User: What is the target?

Model: It is a protein from an unclassified Flavobacterium that contains a type IX secretion system (T9SS) type A sorting domain. The sequence used may be just one domain of it.

User: Here is the target: KVCSLTVPGLAKEQTITKNIVDFKAVAYPNPFAENFKLDVNTSSEEVIKVSVYDMIGKQVEQRQINVSDVASFEVGSGYPSGVYNVIVTQGENTQTLRVIKR

And the starting design, a 65-residue helical minibinder: SMLVANFEFTMRTVVEDENADFEEMFYIFEEFMKNARSEREKRRIYRIFKRFYPLLREAALRRQQ

Predicted structure:
């Protein structure tokens, strides 16, 4: 039912829901054999920074990518087998992911 | 130790990850043990592993419900 209302096209209105999930990143595949990719769900167009650290905290990757370029992002080739932390940051939002290279 | 602190952090992410399983947990444990530089680091990693193992079991049971 409506009710509700005659809210103009919700997808175009900023006053509607705040996207409760403002920033979510997932790395795949995990585990990975050659390289992994990111899927980032975000409503911001700010640059995404990706840093990857090994088990003793050494940074092995640092990239900045535009939201439109996330689909082509791939890293991990040449990493030794092991466990890595991937920190994905956009503006003040940050998320840490775990990936395993086999 | 950075290795030990990173292991504990990593175990916490495993328990919180809906897709993680025990094979991944054991693999991660073995990788960190291979990188431990002293017997003290190995003992600390083992102690953390023992603490997180039942937490993953409880989380996995909750996900099946």
């Amino acid at each position: 039912k409506v009710c509700s209302l005659t809210v103009p096209g919700l997808a175009k209105e900023q006053t509607i829901t705040k996207n409760i999930v403002d920033f979510k990143a997932v790395a795949y595949p995990n585990p990975f054999a050659e390289n992994f990719k990111l899927d980032v769900n975000t409503s911001s167009e700010e640059v995404i920074k990706v840093s990857v650290y090994d088990m003793i905290g050494k940074q092995v990757e640092q990239r900045q990518i535009n939201v439109s370029d996330v689909a082509s992002f791939e890293v991990g080739s040449g990493y030794p087998s092991g466990v890595y932390n991937v920190i994905v940051t956009q503006g003040e939002n940050t998320q840490t992911l775990r990936v395993i290279k086999r | 130790s950075m290795l030990v602190a990173n292991f504990e952090f990593t175990m916490r992410t495993v328990v919180e990850d809906e897709n993680a399983d025990f094979e991944e947990m054991f693999y991660i444990f073995e990788e960190f043990m291979k990188n431990a530089r002293s017997e003290r680091e190995k003992r600390r990693i083992y102690r953390i592993f023992k603490r997180f193992y039942p937490l993953l079991r409880e989380a996995a049971l909750r996900r099946q419900q």

Where is the site?

Model: It spans the target's strand residues Val83, Asn85, Thr96, Arg98 and Ile100, and loop residues including Met55 and Ile56. The binder meets it mainly with its first two helices. All structures and binding outcomes here come from computation, not experiment. Each variant is compared with the baseline, the best design so far.

User: What happens when the binder's helix 1 takes asparagine 6 to glutamine, threonine 13 to glutamine and valine 14 to tyrosine?

Model: Asn6 hydrogen-bonds to the backbone of target Met55, while Thr13 hydrogen-bonds to target Arg98 and Val14 rests against it. The trio is predicted to weaken binding greatly. No reliable pose emerges; all three side chains grow, so crowding is plausible.

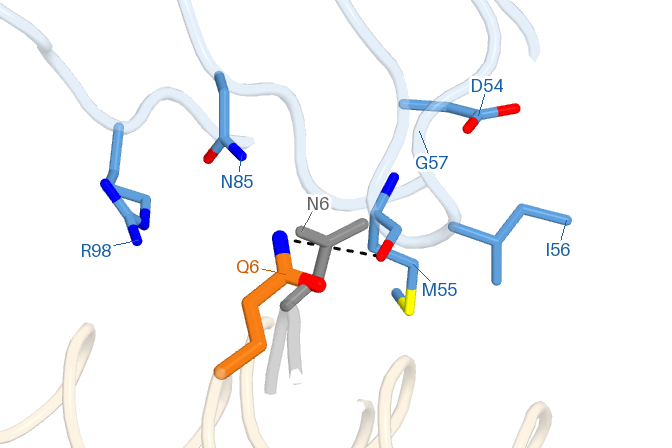
Asparagine 6 to glutamine near target Met55, with the old side chain gray, the new one orange and target residues blue. Each close-up shows one of several predicted models, with close polar atoms joined by dashes; only those that persist from model to model count as bonds in the text.

User: How about glutamate 24 to tyrosine with phenylalanine 32 to methionine?

Model: On helix 2, Glu24 forms a salt bridge with target Arg98 and touches Ile100, while Phe32 covers target Met55 and Val83. The predicted effect is strongly negative, and the binder's placement becomes uncertain. Losing either the charge pair or the ring could be responsible.

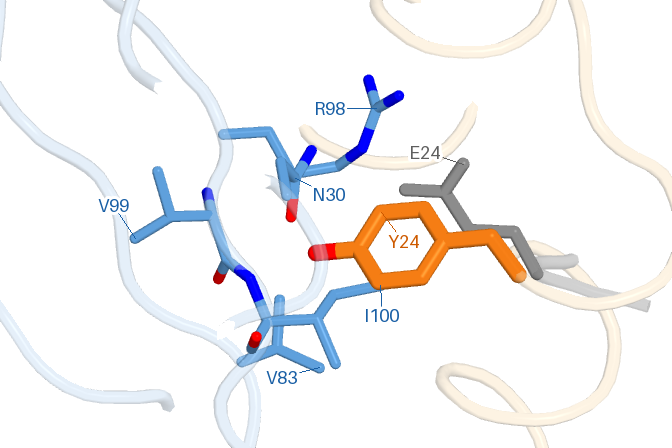
Glutamate 24 to tyrosine, overlaid on the earlier pose, near target Arg98 and Ile100.

User: And threonine 13 to serine with tyrosine 27 to phenylalanine?

Model: Thr13 hydrogen-bonds to target Arg98, partly through backbone, and Tyr27 lies on target Ile100. This pair is predicted to strengthen binding and enters the baseline. Ser13 keeps a hydrogen bond to Arg98, and Phe27 touches both Ile100 and target Arg102. A ring without a hydroxyl may suit that greasy spot, though serine could equally account for the gain.

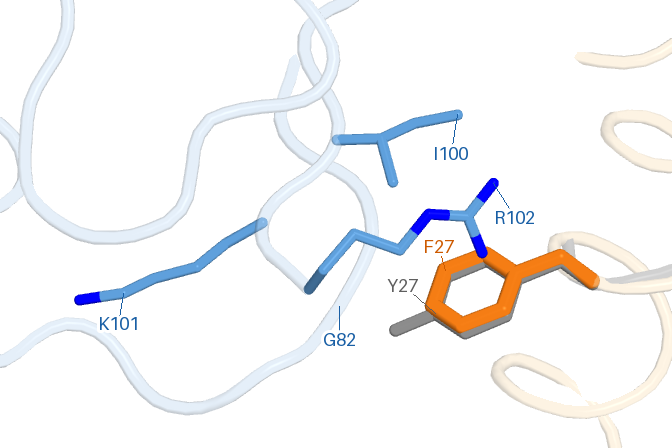
Tyrosine 27 to phenylalanine, with the old binder overlaid on the new pose, near target Ile100 and Arg102.

User: What about leucine 3 to phenylalanine and phenylalanine 32 to proline?

Model: Leu3 contacts target Met55 and Ile56, and Phe32 contacts Met55 and Val83. The variant is predicted to be very harmful. It has no dependable pose, perhaps because proline both removes the ring and disrupts helix 2.

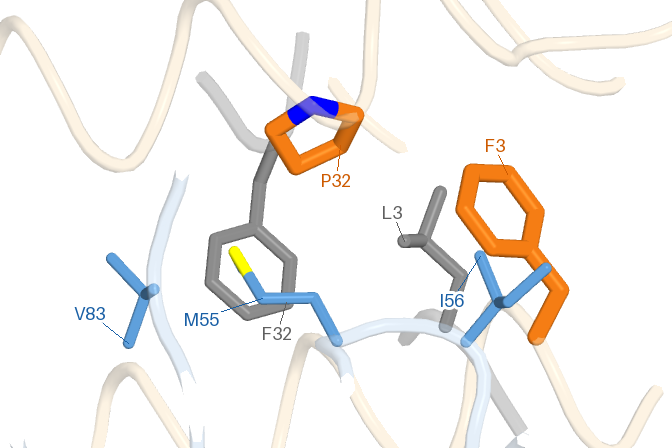
Leucine 3 to phenylalanine and phenylalanine 32 to proline, near target Met55, Ile56 and Val83.

User: Suppose we take leucine 3 to methionine and phenylalanine 9 to asparagine.

Model: Leu3 sits on target Met55 and Ile56, and Phe9 on target Thr96. These substitutions are predicted to weaken binding. Met3 holds only Ile56, and Asn9 makes no lasting contact, so reduced nonpolar coverage is a likely cause.

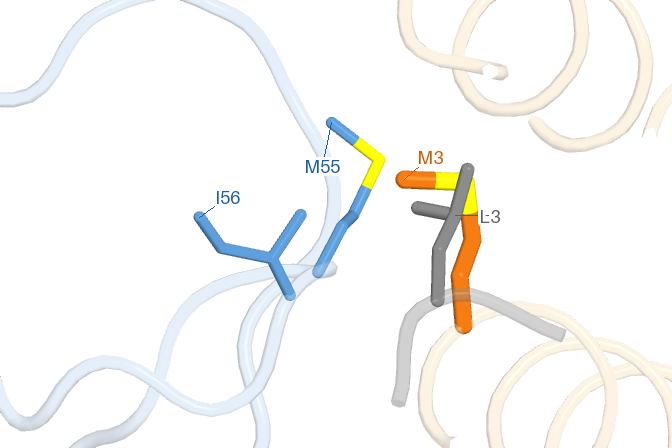
Leucine 3 to methionine, near target Met55 and Ile56.

User: What do phenylalanine 27 to aspartate and isoleucine 28 to aspartate do?

Model: Phe27 touches target Ile100 and Arg102, and Ile28 touches target Val83 and Ile100. The predicted effect is sharply negative, with no trustworthy pose. Burying carboxylates against nonpolar side chains probably costs too much, since they must shed water without gaining a partner.

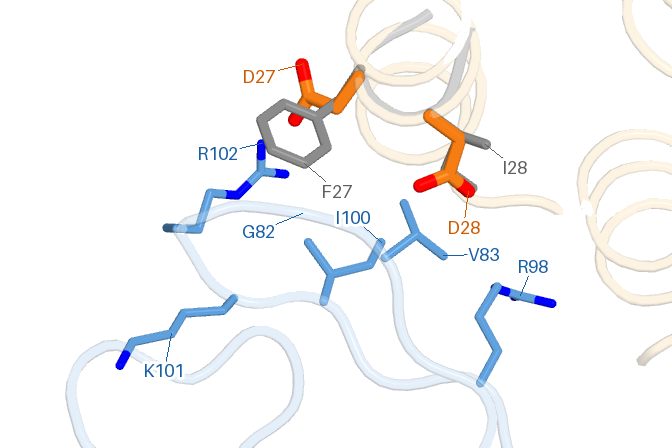
Phenylalanine 27 to aspartate and isoleucine 28 to aspartate, overlaid on the earlier pose, near target Val83 and Ile100.

User: And phenylalanine 27 to tyrosine with phenylalanine 32 to tryptophan?

Model: Phe27 rests on target Ile100 and Arg102, Phe32 on target Met55 and Val83. Together the changes are predicted to weaken binding severely, leaving the pose unresolved. The starting design accommodates Tyr27, so the bulkier tryptophan is the likelier cause.

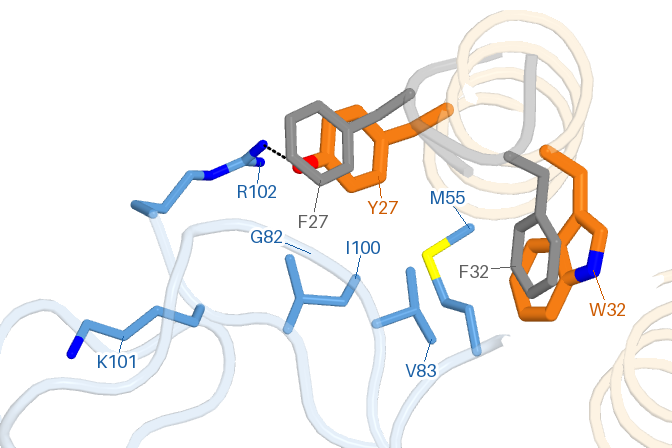
Phenylalanine 27 to tyrosine and phenylalanine 32 to tryptophan, near target Met55, Val83 and Ile100.

User: How do alanine 20 to valine, glutamate 24 to alanine and phenylalanine 27 to tyrosine fare?

Model: Ala20, in a loop, grazes target Arg98, Glu24 pairs with that arginine, and Phe27 lies on target Ile100. The set is predicted to be highly harmful. No convincing pose remains to inspect, but the missing salt bridge is a reasonable suspect.

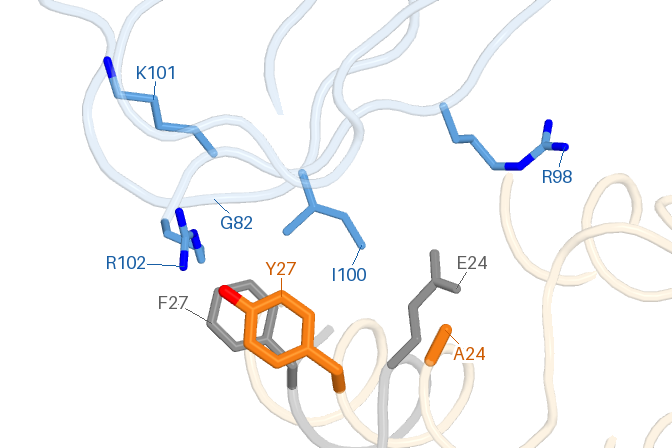
Phenylalanine 27 to tyrosine and glutamate 24 to alanine, near target Arg98, Ile100 and Arg102.

User: What about asparagine 6 to arginine with phenylalanine 32 to methionine?

Model: Both original residues meet target Met55, Asn6 at its backbone and Phe32 by packing. A large weakening of binding is predicted, without a settled pose. Arginine may be too long for the hydrogen bond, and flexible methionine may replace a flat ring poorly.

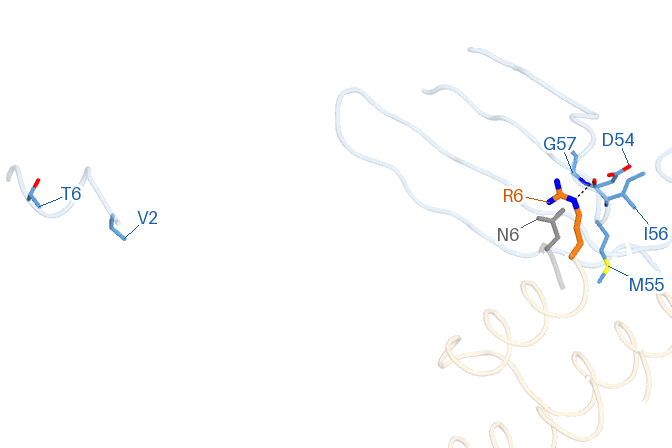
Asparagine 6 to arginine, near target Asp54, Met55 and Ile56.

User: And alanine 5 to leucine with glutamate 31 to tyrosine?

Model: Ala5 has no regular target contact, while Glu31 lies against target Met55 and Gly82. The predicted effect is strongly negative. Yet Tyr31 keeps those contacts and adds target Val83, Leu5 stays clear, and binder Asn6 gains a hydrogen bond to target Asp54. The contacts do not explain the loss.

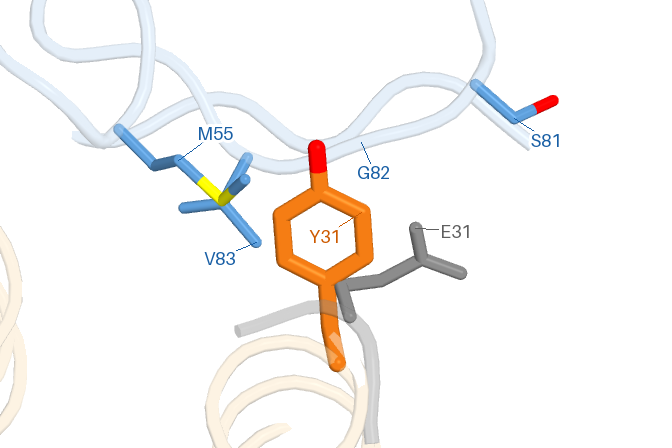
Glutamate 31 to tyrosine, near target Met55, Gly82 and Val83.

User: What comes of asparagine 6 to glutamine with glutamate 31 to lysine?

Model: Asn6 bonds to the backbone of target Met55, and Glu31 touches Met55 and Gly82. This is predicted to weaken binding substantially. Lys31 adds a hydrogen bond to target Ser81, but Gln6 only brushes target Met55 and Asn85. The lost backbone bond may matter, as may the reversed charge.

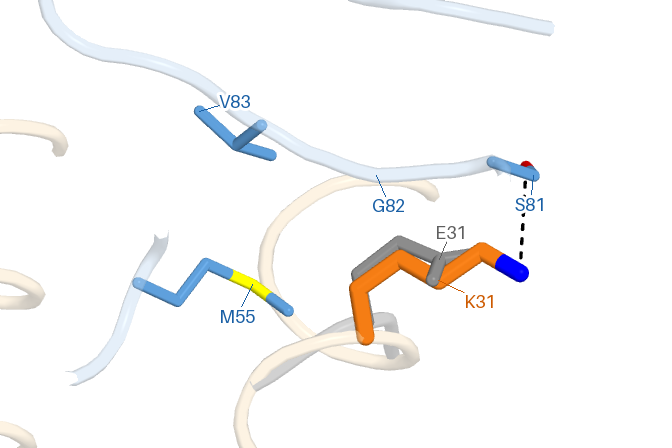
Glutamate 31 to lysine, near target Met55, Ser81 and Gly82.

User: How about glutamate 24 to proline and phenylalanine 32 to tyrosine?

Model: Glu24 pairs with target Arg98, and Phe32 covers target Met55 and Val83. The combination is predicted to be very harmful. Tyr32 retains the packing, but Pro24 hardly reaches Arg98 or Ile100, and binder Asn6 loses its hydrogen bond. Those missing polar links probably contribute.

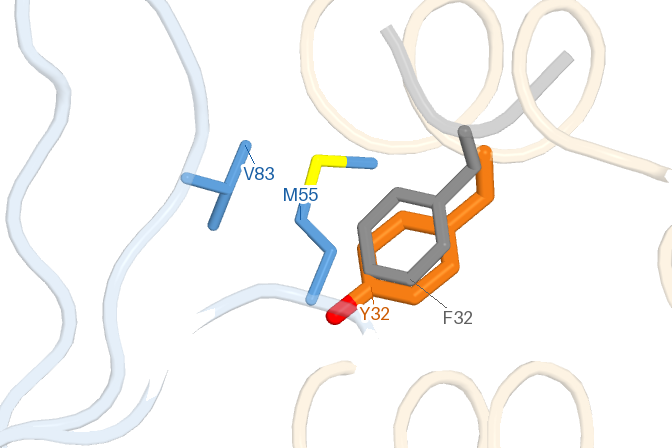
Phenylalanine 32 to tyrosine, near target Met55 and Val83.

User: And threonine 10 to asparagine with asparagine 35 to lysine?

Model: Thr10 only skims target Val83 and Arg98, as Asn35 does target Met55. The pair is predicted to strengthen binding greatly, and both are carried forward. Asn10 hydrogen-bonds to target Asn85 and leans on Arg98, while Lys35 lies against Met55. Matching amides and lysine's long carbon chain plausibly turn marginal contacts into useful ones, though their shares cannot be separated.

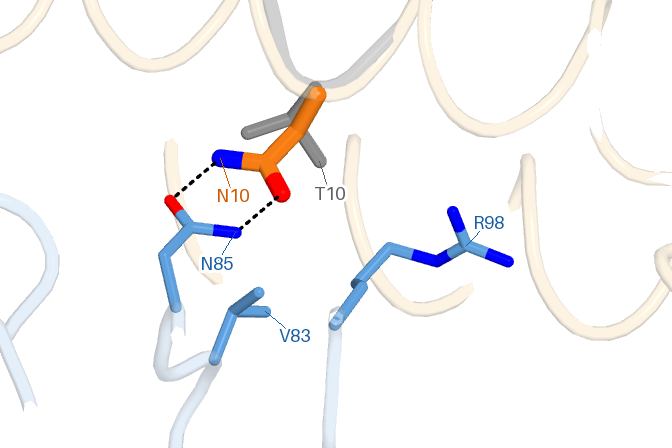
Threonine 10 to asparagine, near target Val83, Asn85 and Arg98.

User: What about methionine 2 to lysine, leucine 3 to phenylalanine and valine 14 to isoleucine?

Model: These positions contact target Ile56, Met55 and Arg98, respectively. The predicted effect is heavily negative. Phe3 and Ile14 still pack, but Lys2 makes only glancing contact and binder Ser13 loses its backbone hydrogen bond to Arg98. A charge may be a poor neighbor for Ile56.

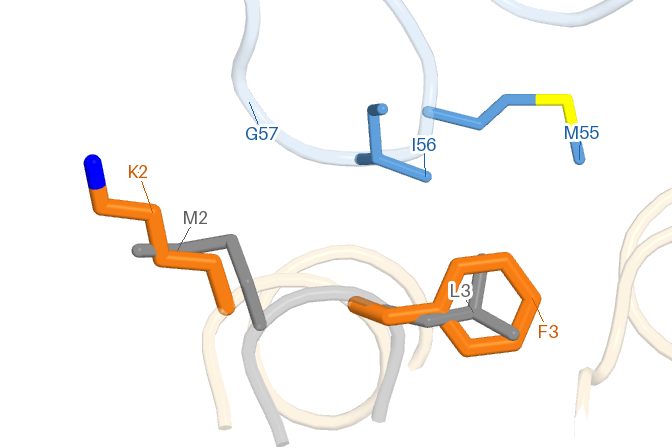
Leucine 3 to phenylalanine and methionine 2 to lysine, near target Met55, Ile56 and Gly57.

User: Consider alanine 20 to valine, glutamate 24 to phenylalanine and glutamate 31 to aspartate.

Model: Ala20 brushes target Arg98, Glu24 pairs with it, and Glu31 touches target Met55, Gly82 and Val83. The variant is predicted to weaken binding drastically and yields no reliable pose. Removing the acid at position 24 is again a possible cause.

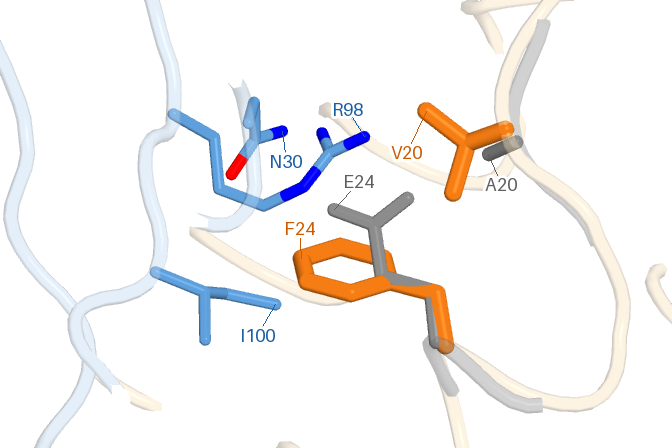
Glutamate 24 to phenylalanine and alanine 20 to valine, overlaid on the earlier pose, near target Arg98 and Ile100.

User: And isoleucine 28 to phenylalanine, glutamate 31 to arginine and lysine 35 to aspartate?

Model: Ile28 sits on target Val83 and Ile100, while Glu31 and Lys35 both meet target Met55. Considerable harm is predicted, and the pose is uncertain. Larger residues at 28 and 31 may crowd the surface, and aspartate lacks lysine's reach.

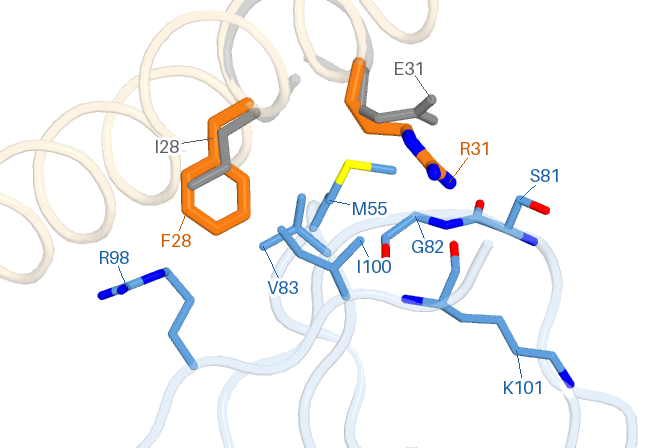
Isoleucine 28 to phenylalanine and glutamate 31 to arginine, overlaid on the earlier pose, near target Met55, Val83 and Ile100.

User: What of glutamate 23 to aspartate with glutamate 24 to aspartate?

Model: Glu23 has no stable target contact, while Glu24 pairs with target Arg98 and touches Ile100. The change is predicted to be harmless but no real gain, so the baseline stays. Asp24 keeps Ile100 and pairs instead with target Arg102, which Asp23 grazes. One salt bridge apparently stands in for the other.

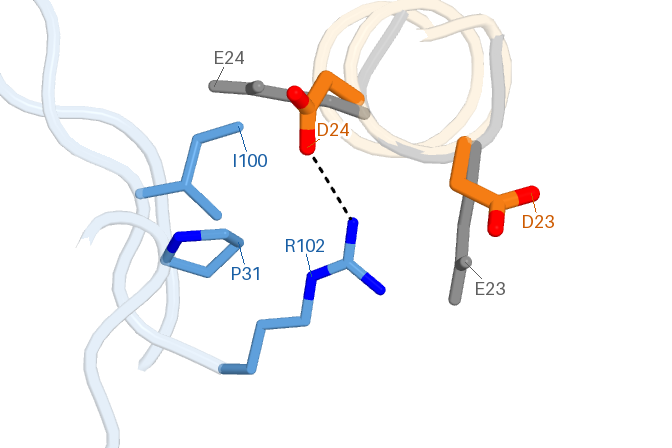
Glutamate 24 to aspartate and glutamate 23 to aspartate, with the old binder overlaid on the new pose, near target Ile100 and Arg102.

User: How about phenylalanine 7 to alanine, phenylalanine 26 to aspartate and isoleucine 48 to leucine?

Model: None of these, on helices 1, 2 and 3 respectively, touches the target consistently. The set is predicted to be helpful and joins the baseline. The new residues also stay clear, but binder Asn10 gains target Val83, Phe27 gains target Gly82, and Glu24 hydrogen-bonds to target Asn30. The effect seems indirect, perhaps a shift in how the helices sit.

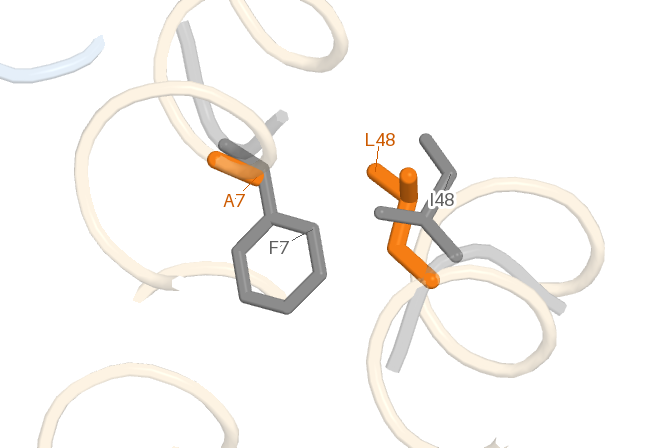
Phenylalanine 7 to alanine and isoleucine 48 to leucine, with no target residue close enough to be drawn.

User: Which design is best overall?

Model: That one, which carries Ala7, Asn10, Ser13, Asp26, Phe27, Lys35 and Leu48. It is predicted to bind far more strongly than the start, with a confidently modelled interface.

Its sequence is: SMLVANAEFNMRSVVEDENADFEEMDFIFEEFMKKARSEREKRRIYRLFKRFYPLLREAALRRQQ

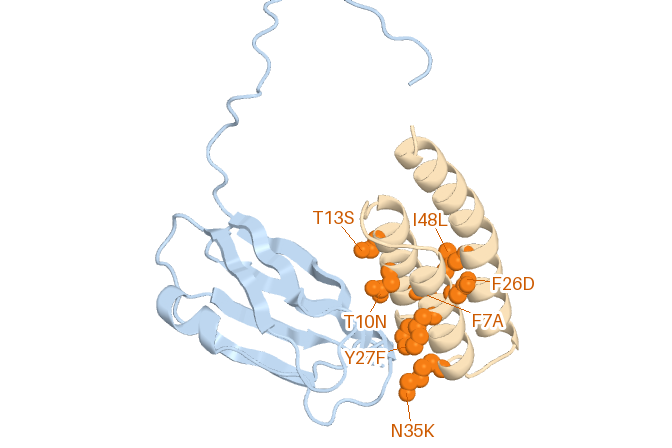
The final complex, with the target pale blue, the binder pale orange and side chains that differ from the start as orange spheres.

User: So what does this target want from a binder?

Model: The predictions favor nonpolar cover for the target's Met55, Ile56, Val83 and Ile100, supplied by binder Met2, Leu3, Phe27 and Phe32 and the carbon chains of Glu31 and Lys35. Binder Phe9 similarly covers target Asn85 and Thr96.

They also favor short amides at binder positions 6 and 10, bonding to the target's Met55 backbone and Asn85. Target Arg98 is met by a small hydroxyl at 13, valine at 14, and acids at 17 and 24, although aspartate at 24 can use target Arg102 instead.

They disfavor removing the acid at 24, lengthening Asn6, placing aspartates at 27 and 28, putting proline in helix 2, and replacing Leu3, Glu31 or Phe32. Since every substitution comes with others, these preferences are inferences from combinations.